The target is the bacterial quinol monooxygenase YgiN.

Target sequence: MSDDVRLVVLISTLPGRGREQIEAFERLAPLVRAEEGCLQYDLHAVSDDPDGFVLIEHWATRAALAAHDVSPHMVEADAANKAFRAGPVQVLELSGTPVA

Starting antibody Fv, numbered sequentially along each chain: VH: QVQLQQSGPEVVKPGASVKMSCKASGYDVDDYLMHWVRQKPGQGLDWIGYISFYNDVADYDEKFKGKATLTSDTSTSTAYMELSSLRSEDTAVYYCARASNEIFFRGFFDYWGQGTLVTVSS VL: DIVMTQSPDSLAVSLGERVTMNCKSSQSLLRKYLGKDPLAWYQQKPGQSPKLLIYWGSTRASGVPDRFSGSGSGTDFTLTISSVQAEDVAVYYCQQYYGGWTFGGGTKLEIK

Here is the predicted structure of the unmutated complex.
Amino acid sequence: MSDDVRLVVLISTLPGRGREQIEAFERLAPLVRAEEGCLQYDLHAVSDDPDGFVLIEHWATRAALAAHDVSPHMVEADAANKAFRAGPVQVLELSGTPVA
Amino acid sequence: QVQLQQSGPEVVKPGASVKMSCKASGYDVDDYLMHWVRQKPGQGLDWIGYISFYNDVADYDEKFKGKATLTSDTSTSTAYMELSSLRSEDTAVYYCARASNEIFFRGFFDYWGQGTLVTVSS
Amino acid sequence: DIVMTQSPDSLAVSLGERVTMNCKSSQSLLRKYLGKDPLAWYQQKPGQSPKLLIYWGSTRASGVPDRFSGSGSGTDFTLTISSVQAEDVAVYYCQQYYGGWTFGGGTKLEIK
């Protein structure tokens, strides 16, 4: 797993539209988790902020992540999700193995 | 050097509509909501609504639904507000203001336009 | 809607005096896990647009003089000017951004 990729994705929805993010994730997640090299794909709501979310991703290889980014279901979801987002998501790529 | 440049003053008759602009510069407009605020002569500040350049979605305070229409044009970094069915009590200065980009929380207004005076006279 | 109430409506002070003005919200604005209140203060000088002074209850915006400070949490907030100068003649507005965006009615500051 030394070539694996870990991402933290910060998501904000337009005011009052956080439920749409949850519903969109519930439809999308089974498709993403079935992709080759998807090790983790989990959405968390931010406590005390119904419009804030963190998506945690873990991919076995950079190639798997690249294939994910252009998959039909991601392209469709990215286009549809724009309608309820406050702006572009922020993506943090994490270094290596978690600190022990 | 964030700047919000608003269109010039308008004098209109009751029943008319007016469309004003707010041109943003010095930042990426997709990253920030643009808000609009009314100030009647000698009075305080009333929130009207916001528009997102990112997806063209607008939302309004209840008392401005049907009165104000917010739109945006990302290619020119310009937000627009149209006020319809104007009456004398709509005479006010109208401001655009940028909300700060607070990733998980609603934003405060860090930059304001100079205001557009709309005068509705019979 | 969250109602913001400011007091006093106006005050007049001498140059160099310490001034406080108050803002009260109809419900708590404290974001518990963030540990901050989404409350801003704006200054509007005669004939000018509003200018941000304070955000998150107590954080001074860039370029705002040290004599301006914000304090309070929950429902009760205070803007303090430690030594009023002639250029501070303005109306001061508080604003919540916890649930929507609403302004207080303003406090007008004048010099005697």

All structures and binding effects described here were predicted, and none were measured.

## Step 1: VH Tyr54Gln

Replacing VH Tyr54 with glutamine gave a predicted loss against the starting design, the first reference. This CDR-H2 tyrosine had rested against the target's Lys82, Gly87 and Pro88, with its backbone hydrogen-bonded to Lys82. The variant could not be placed reliably, perhaps because glutamine lacks a broad ring to cover that patch.

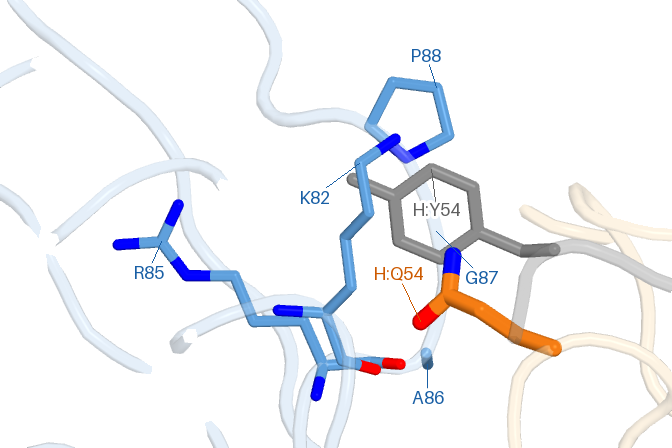
VH Tyr54Gln beside target Lys82, Gly87 and Pro88, with the old side chain in gray, the new one in orange and target residues in blue. Throughout, dashed lines are the polar contacts of just the one model drawn; a bond that most other predictions lack is treated as absent in the text.

## Step 2: VH Ser52Phe

The modelled interaction got weaker with VH Ser52Phe. Serine had only grazed the target's Leu14 and Ala86, and phenylalanine left the binding position uncertain. There may have been too little room for a ring.

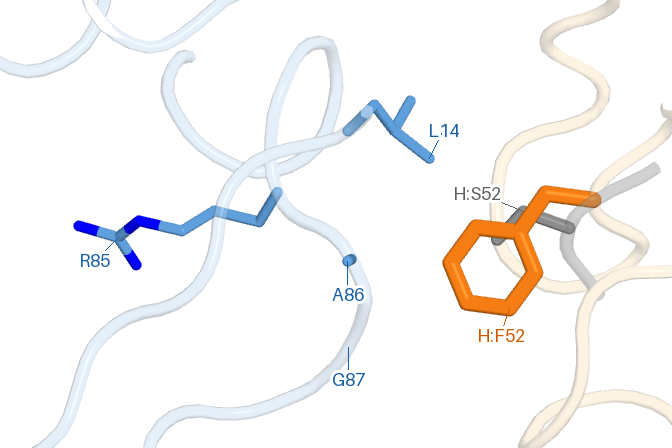
VH Ser52Phe near target Leu14 and Ala86.

## Step 3: VH Tyr54Val

VH Tyr54Val was expected to reduce affinity sharply, and no dependable pose emerged. Valine is hydrophobic but short, so it probably could not span the target surface from Lys82 to Pro88 as tyrosine had.

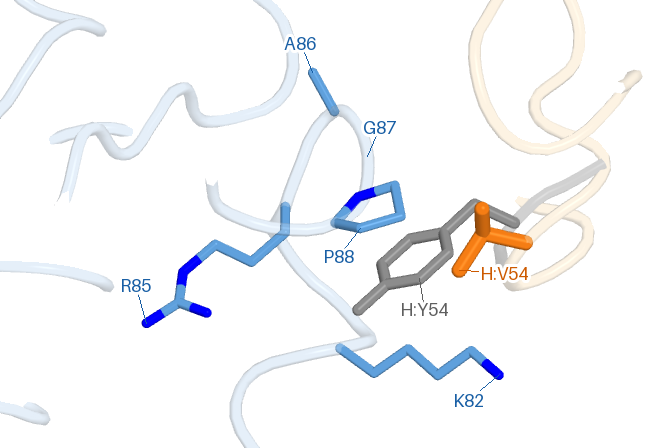
VH Tyr54Val, laid onto the reference pose, with target Lys82, Gly87 and Pro88.

## Step 4: VH Tyr54Asp

Aspartate at VH position 54 produced a large predicted loss. A negative charge might seem a natural partner for the target's Lys82, but the complex had no convincing arrangement. The small, strongly hydrated side chain was likely a poor substitute for a ring lying across Gly87 and Pro88.

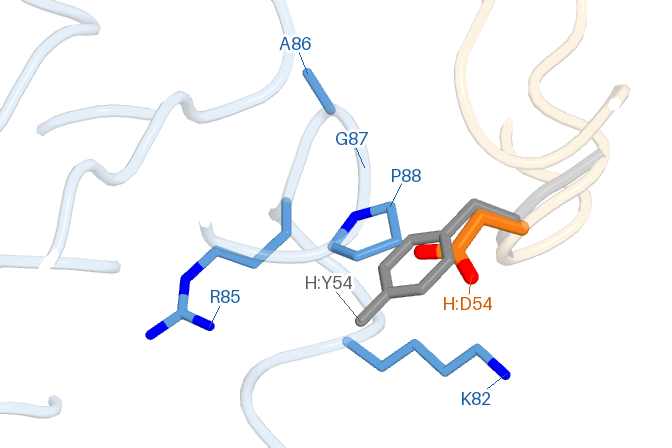
VH Tyr54Asp, superimposed on the reference pose, near target Lys82, Gly87 and Pro88.

## Step 5: VH Ile103Leu

With VH Ile103Leu in CDR-H3, the modelled interface improved. Isoleucine had touched the target's Leu10 and Gln90 and made a backbone hydrogen bond to Ser12, whereas leucine held no consistent contact. The contacts therefore did not explain the gain. This variant became the reference.

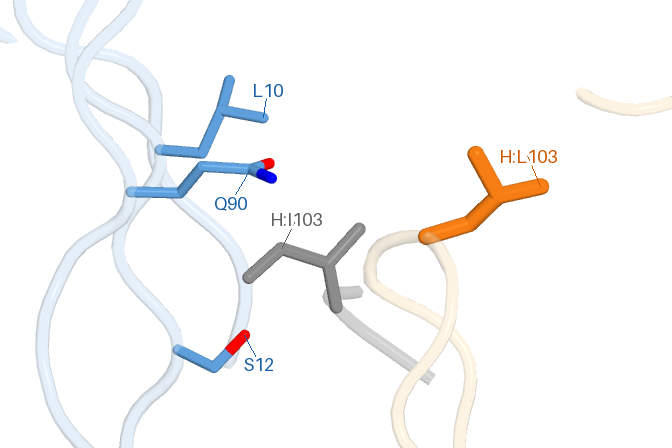
VH Ile103Leu with target Leu10, Ser12 and Gln90.

## Step 6: VH Tyr54Trp

The VH Tyr54Trp variant was expected to be a weaker binder. Tryptophan kept tyrosine's contacts with the target's Lys82, Gly87 and Pro88, and also reached Arg85. Wider coverage did not help, which suggests that the shape of the ring mattered as well as its area. Tyrosine stayed.

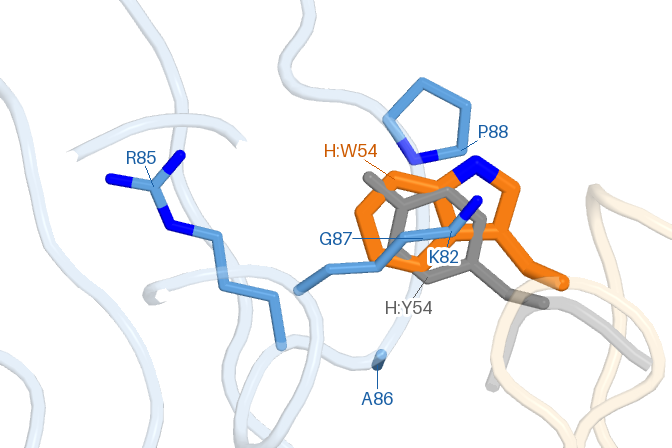
VH Tyr54Trp alongside target Lys82, Arg85, Gly87 and Pro88.

## Step 7: VH Arg106Lys

VH Arg106Lys left predicted binding essentially unchanged. Like arginine, lysine hydrogen-bonded to the backbone of the target's Thr13. It added a hydrogen bond to Ser12 and contact with Ala86, while VH Leu33 settled against target Pro15. Either long, positive side chain apparently served here, and the reference kept arginine.

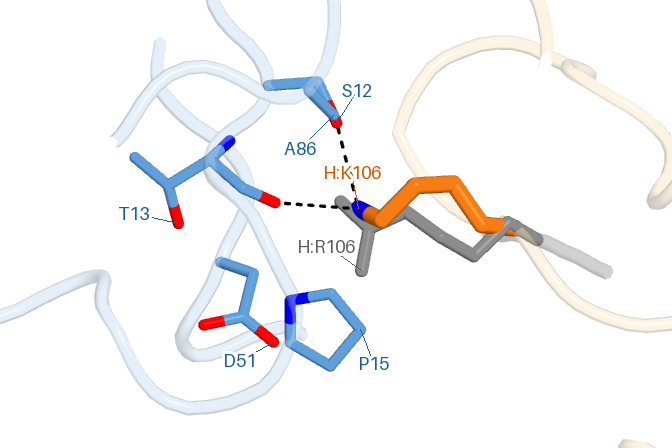
VH Arg106Lys near target Ser12, Thr13 and Ala86.

## Step 8: VH Leu33Glu

The modelled interface deteriorated badly with VH Leu33Glu. This CDR-H1 leucine had only brushed the target's Leu14, Pro15 and Ala86, yet replacing it left no reliable pose. Placing a charge beside those nonpolar residues probably cost hydration without offering a partner in return.

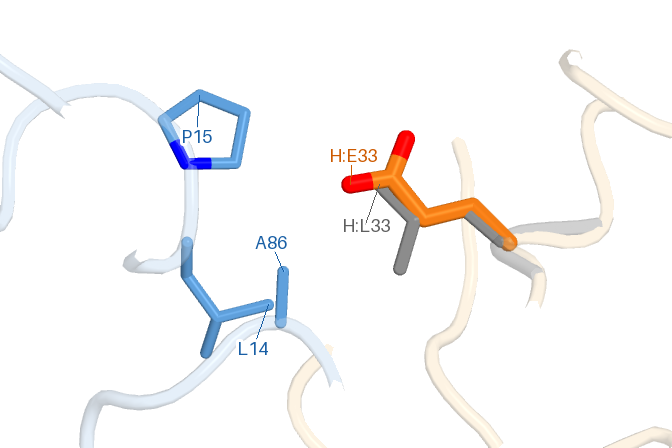
VH Leu33Glu, laid onto the reference pose, beside target Leu14, Pro15 and Ala86.

## Step 9: VH Tyr50Met

VH Tyr50Met made the modelled interaction much weaker. The CDR-H2 tyrosine had leaned on the target's Leu14 and Pro15, and with methionine the antibody's placement became uncertain. A flexible, unbranched chain may have supported this loop less well.

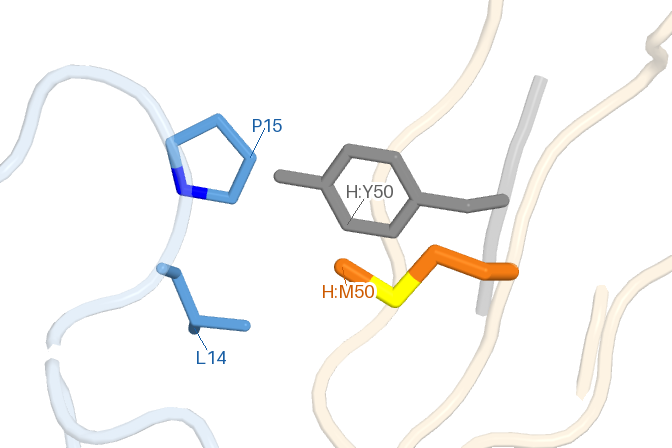
VH Tyr50Met with target Leu14 and Pro15.

## Step 10: VH Phe105Lys

VH Phe105Lys was expected to enhance affinity. Phenylalanine had made only glancing contact with the target's Asp49, and lysine had no persistent partner. A positive charge might suit the nearby acidic loop, Asp48 to Asp51, but no salt bridge from the lysine supported that idea. The mutation joined Leu103 in the reference.

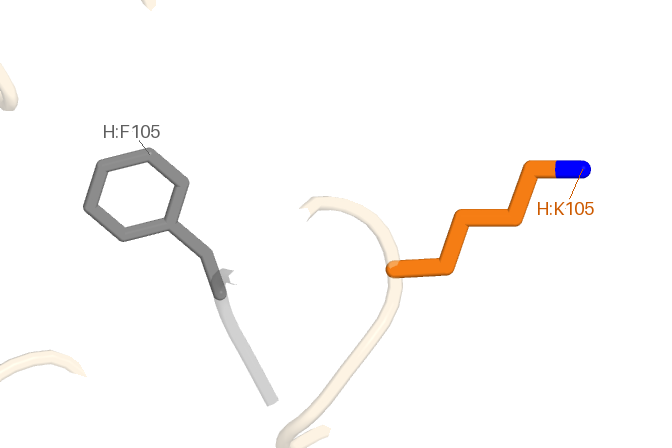
VH Phe105Lys, with the earlier binder laid onto the new pose and no target residue close enough to draw.

## Step 11: VH Leu33Phe

Predicted affinity held about level with VH Leu33Phe. Where leucine had skimmed the target's Leu14 and Ala86, phenylalanine sat against both and against Pro15. VH Leu103 also gained contact with target Ser12.

Elsewhere, VH Asp30 lost target Pro88, VH Tyr50 lost Leu14, and VH Tyr54 lost its backbone hydrogen bond to Lys82. These changes may have cancelled out, and the mutation was not kept.

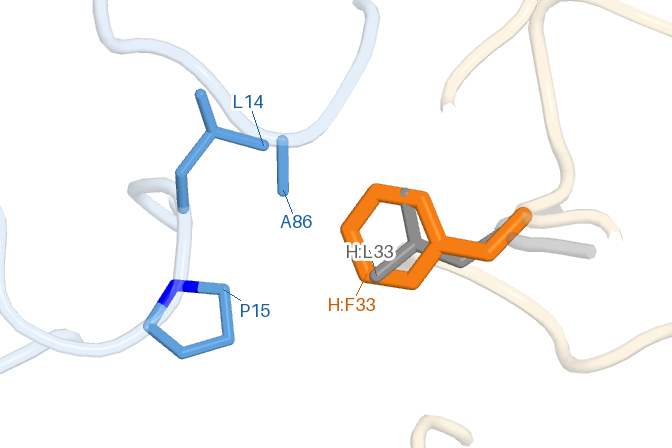
VH Leu33Phe near target Leu14, Pro15 and Ala86.

## Step 12: VH Asn101Thr

A predicted gain followed VH Asn101Thr in CDR-H3. Threonine preserved the backbone hydrogen bond to the target's Ser12 and the contact with Ala86, but gave up asparagine's hydrogen bond to the Ala86 backbone. Its branched, methyl-bearing side chain may have fitted more snugly or steadied the loop. Thr101 entered the reference.

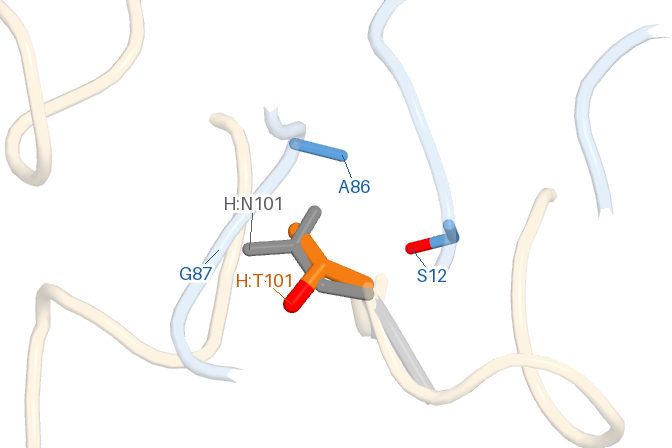
VH Asn101Thr beside target Ser12 and Ala86.

## Step 13: VH Tyr50Asn

VH Tyr50Asn was expected to yield a far weaker binder. Tyrosine's contacts with the target's Leu14 and Pro15 vanished, and asparagine formed nothing lasting in their place. It was probably too short and polar for that surface.

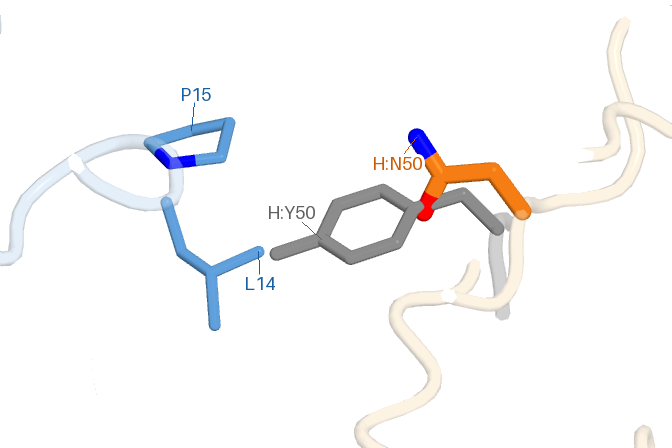
VH Tyr50Asn near target Leu14 and Pro15.

## Step 14: VH Thr101Ser

Trimming VH Thr101 to serine caused a steep predicted loss. Both the backbone hydrogen bond to the target's Ser12 and the contact with Ala86 disappeared, although VH Arg106 gained a hydrogen bond to the target's Asp51 backbone. Serine lacks only threonine's methyl group, so that small piece of bulk likely helped seat the loop.

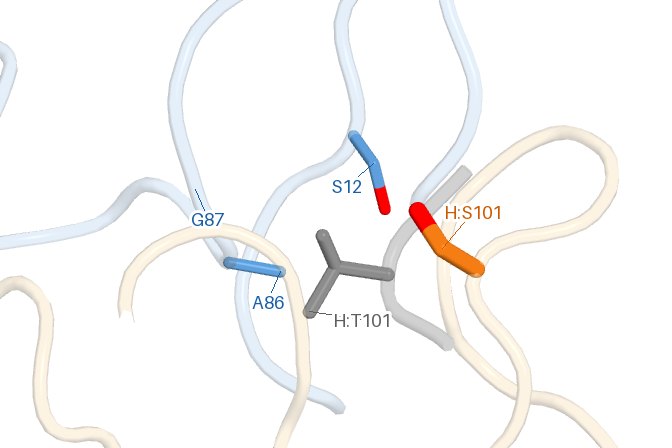
VH Thr101Ser with target Ser12 and Ala86.

## Step 15: VH Tyr50Leu

VH Tyr50Leu made little difference to the modelled interaction. Leucine retained contact with the target's Pro15 but not Leu14. A ring was apparently dispensable here, though methionine's result showed that hydrophobicity alone was insufficient, hinting that shape mattered. The reference kept tyrosine.

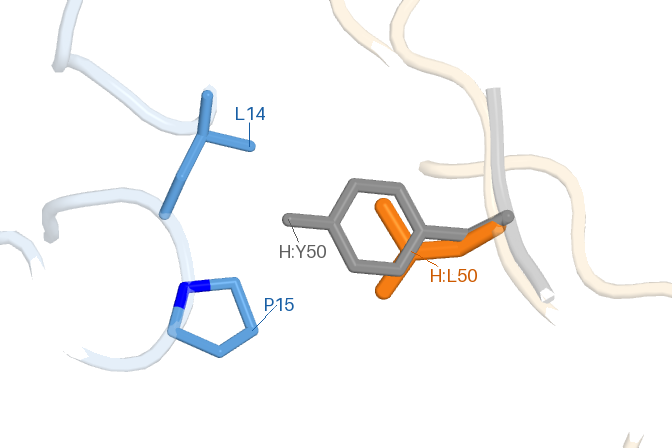
VH Tyr50Leu beside target Leu14 and Pro15.

## The final design

The best design came from step 12 and carried VH Asn101Thr, Ile103Leu and Phe105Lys. It had a confidently modelled interface and was expected to be a much stronger binder than the start.

Final sequence: VH: QVQLQQSGPEVVKPGASVKMSCKASGYDVDDYLMHWVRQKPGQGLDWIGYISFYNDVADYDEKFKGKATLTSDTSTSTAYMELSSLRSEDTAVYYCARASTELFKRGFFDYWGQGTLVTVSS VL: DIVMTQSPDSLAVSLGERVTMNCKSSQSLLRKYLGKDPLAWYQQKPGQSPKLLIYWGSTRASGVPDRFSGSGSGTDFTLTISSVQAEDVAVYYCQQYYGGWTFGGGTKLEIK

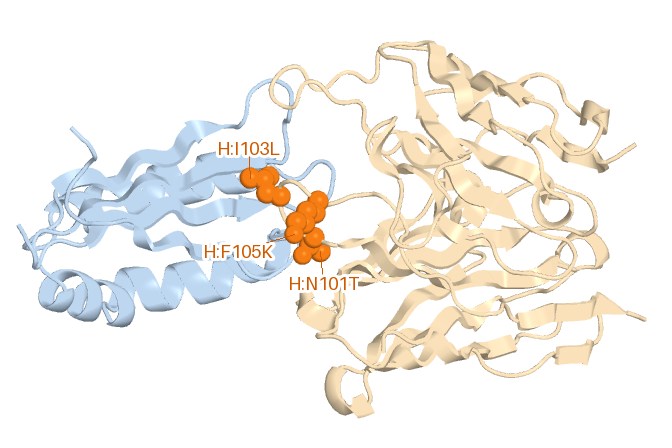
The final complex, with the target in pale blue, the binder in pale orange and side chains that differ from the start as orange spheres.

## What the predictions favor

The predictions favored tyrosine at VH 54, covering the target's Lys82, Gly87 and Pro88. Beside target Leu14 and Pro15, they favored tyrosine or leucine at VH 50 and leucine or phenylalanine at VH 33.

In CDR-H3, threonine was preferred at VH 101, against target Ser12 and Ala86. Leucine was preferred at VH 103, where it finally contacted target Leu10 and Gly52. Lysine was favored at VH 105 despite lacking a steady partner. Arginine or lysine suited VH 106, with arginine forming a salt bridge to target Asp49 in the final model.

Other contacts went untested. VH Asn55 hydrogen-bonded to the backbone of target Lys82 and Arg85, and VH Phe104 met Leu10. VL Arg31 and Tyr33 engaged the target's acidic loop, while VL Trp101 touched Pro15.

The predictions argued against an acidic residue at VH 33, methionine or asparagine at VH 50, a bulky ring at VH 52, serine at VH 101 and every replacement tried at VH 54. Matching the target's shape and polarity appeared to matter more than adding contacts.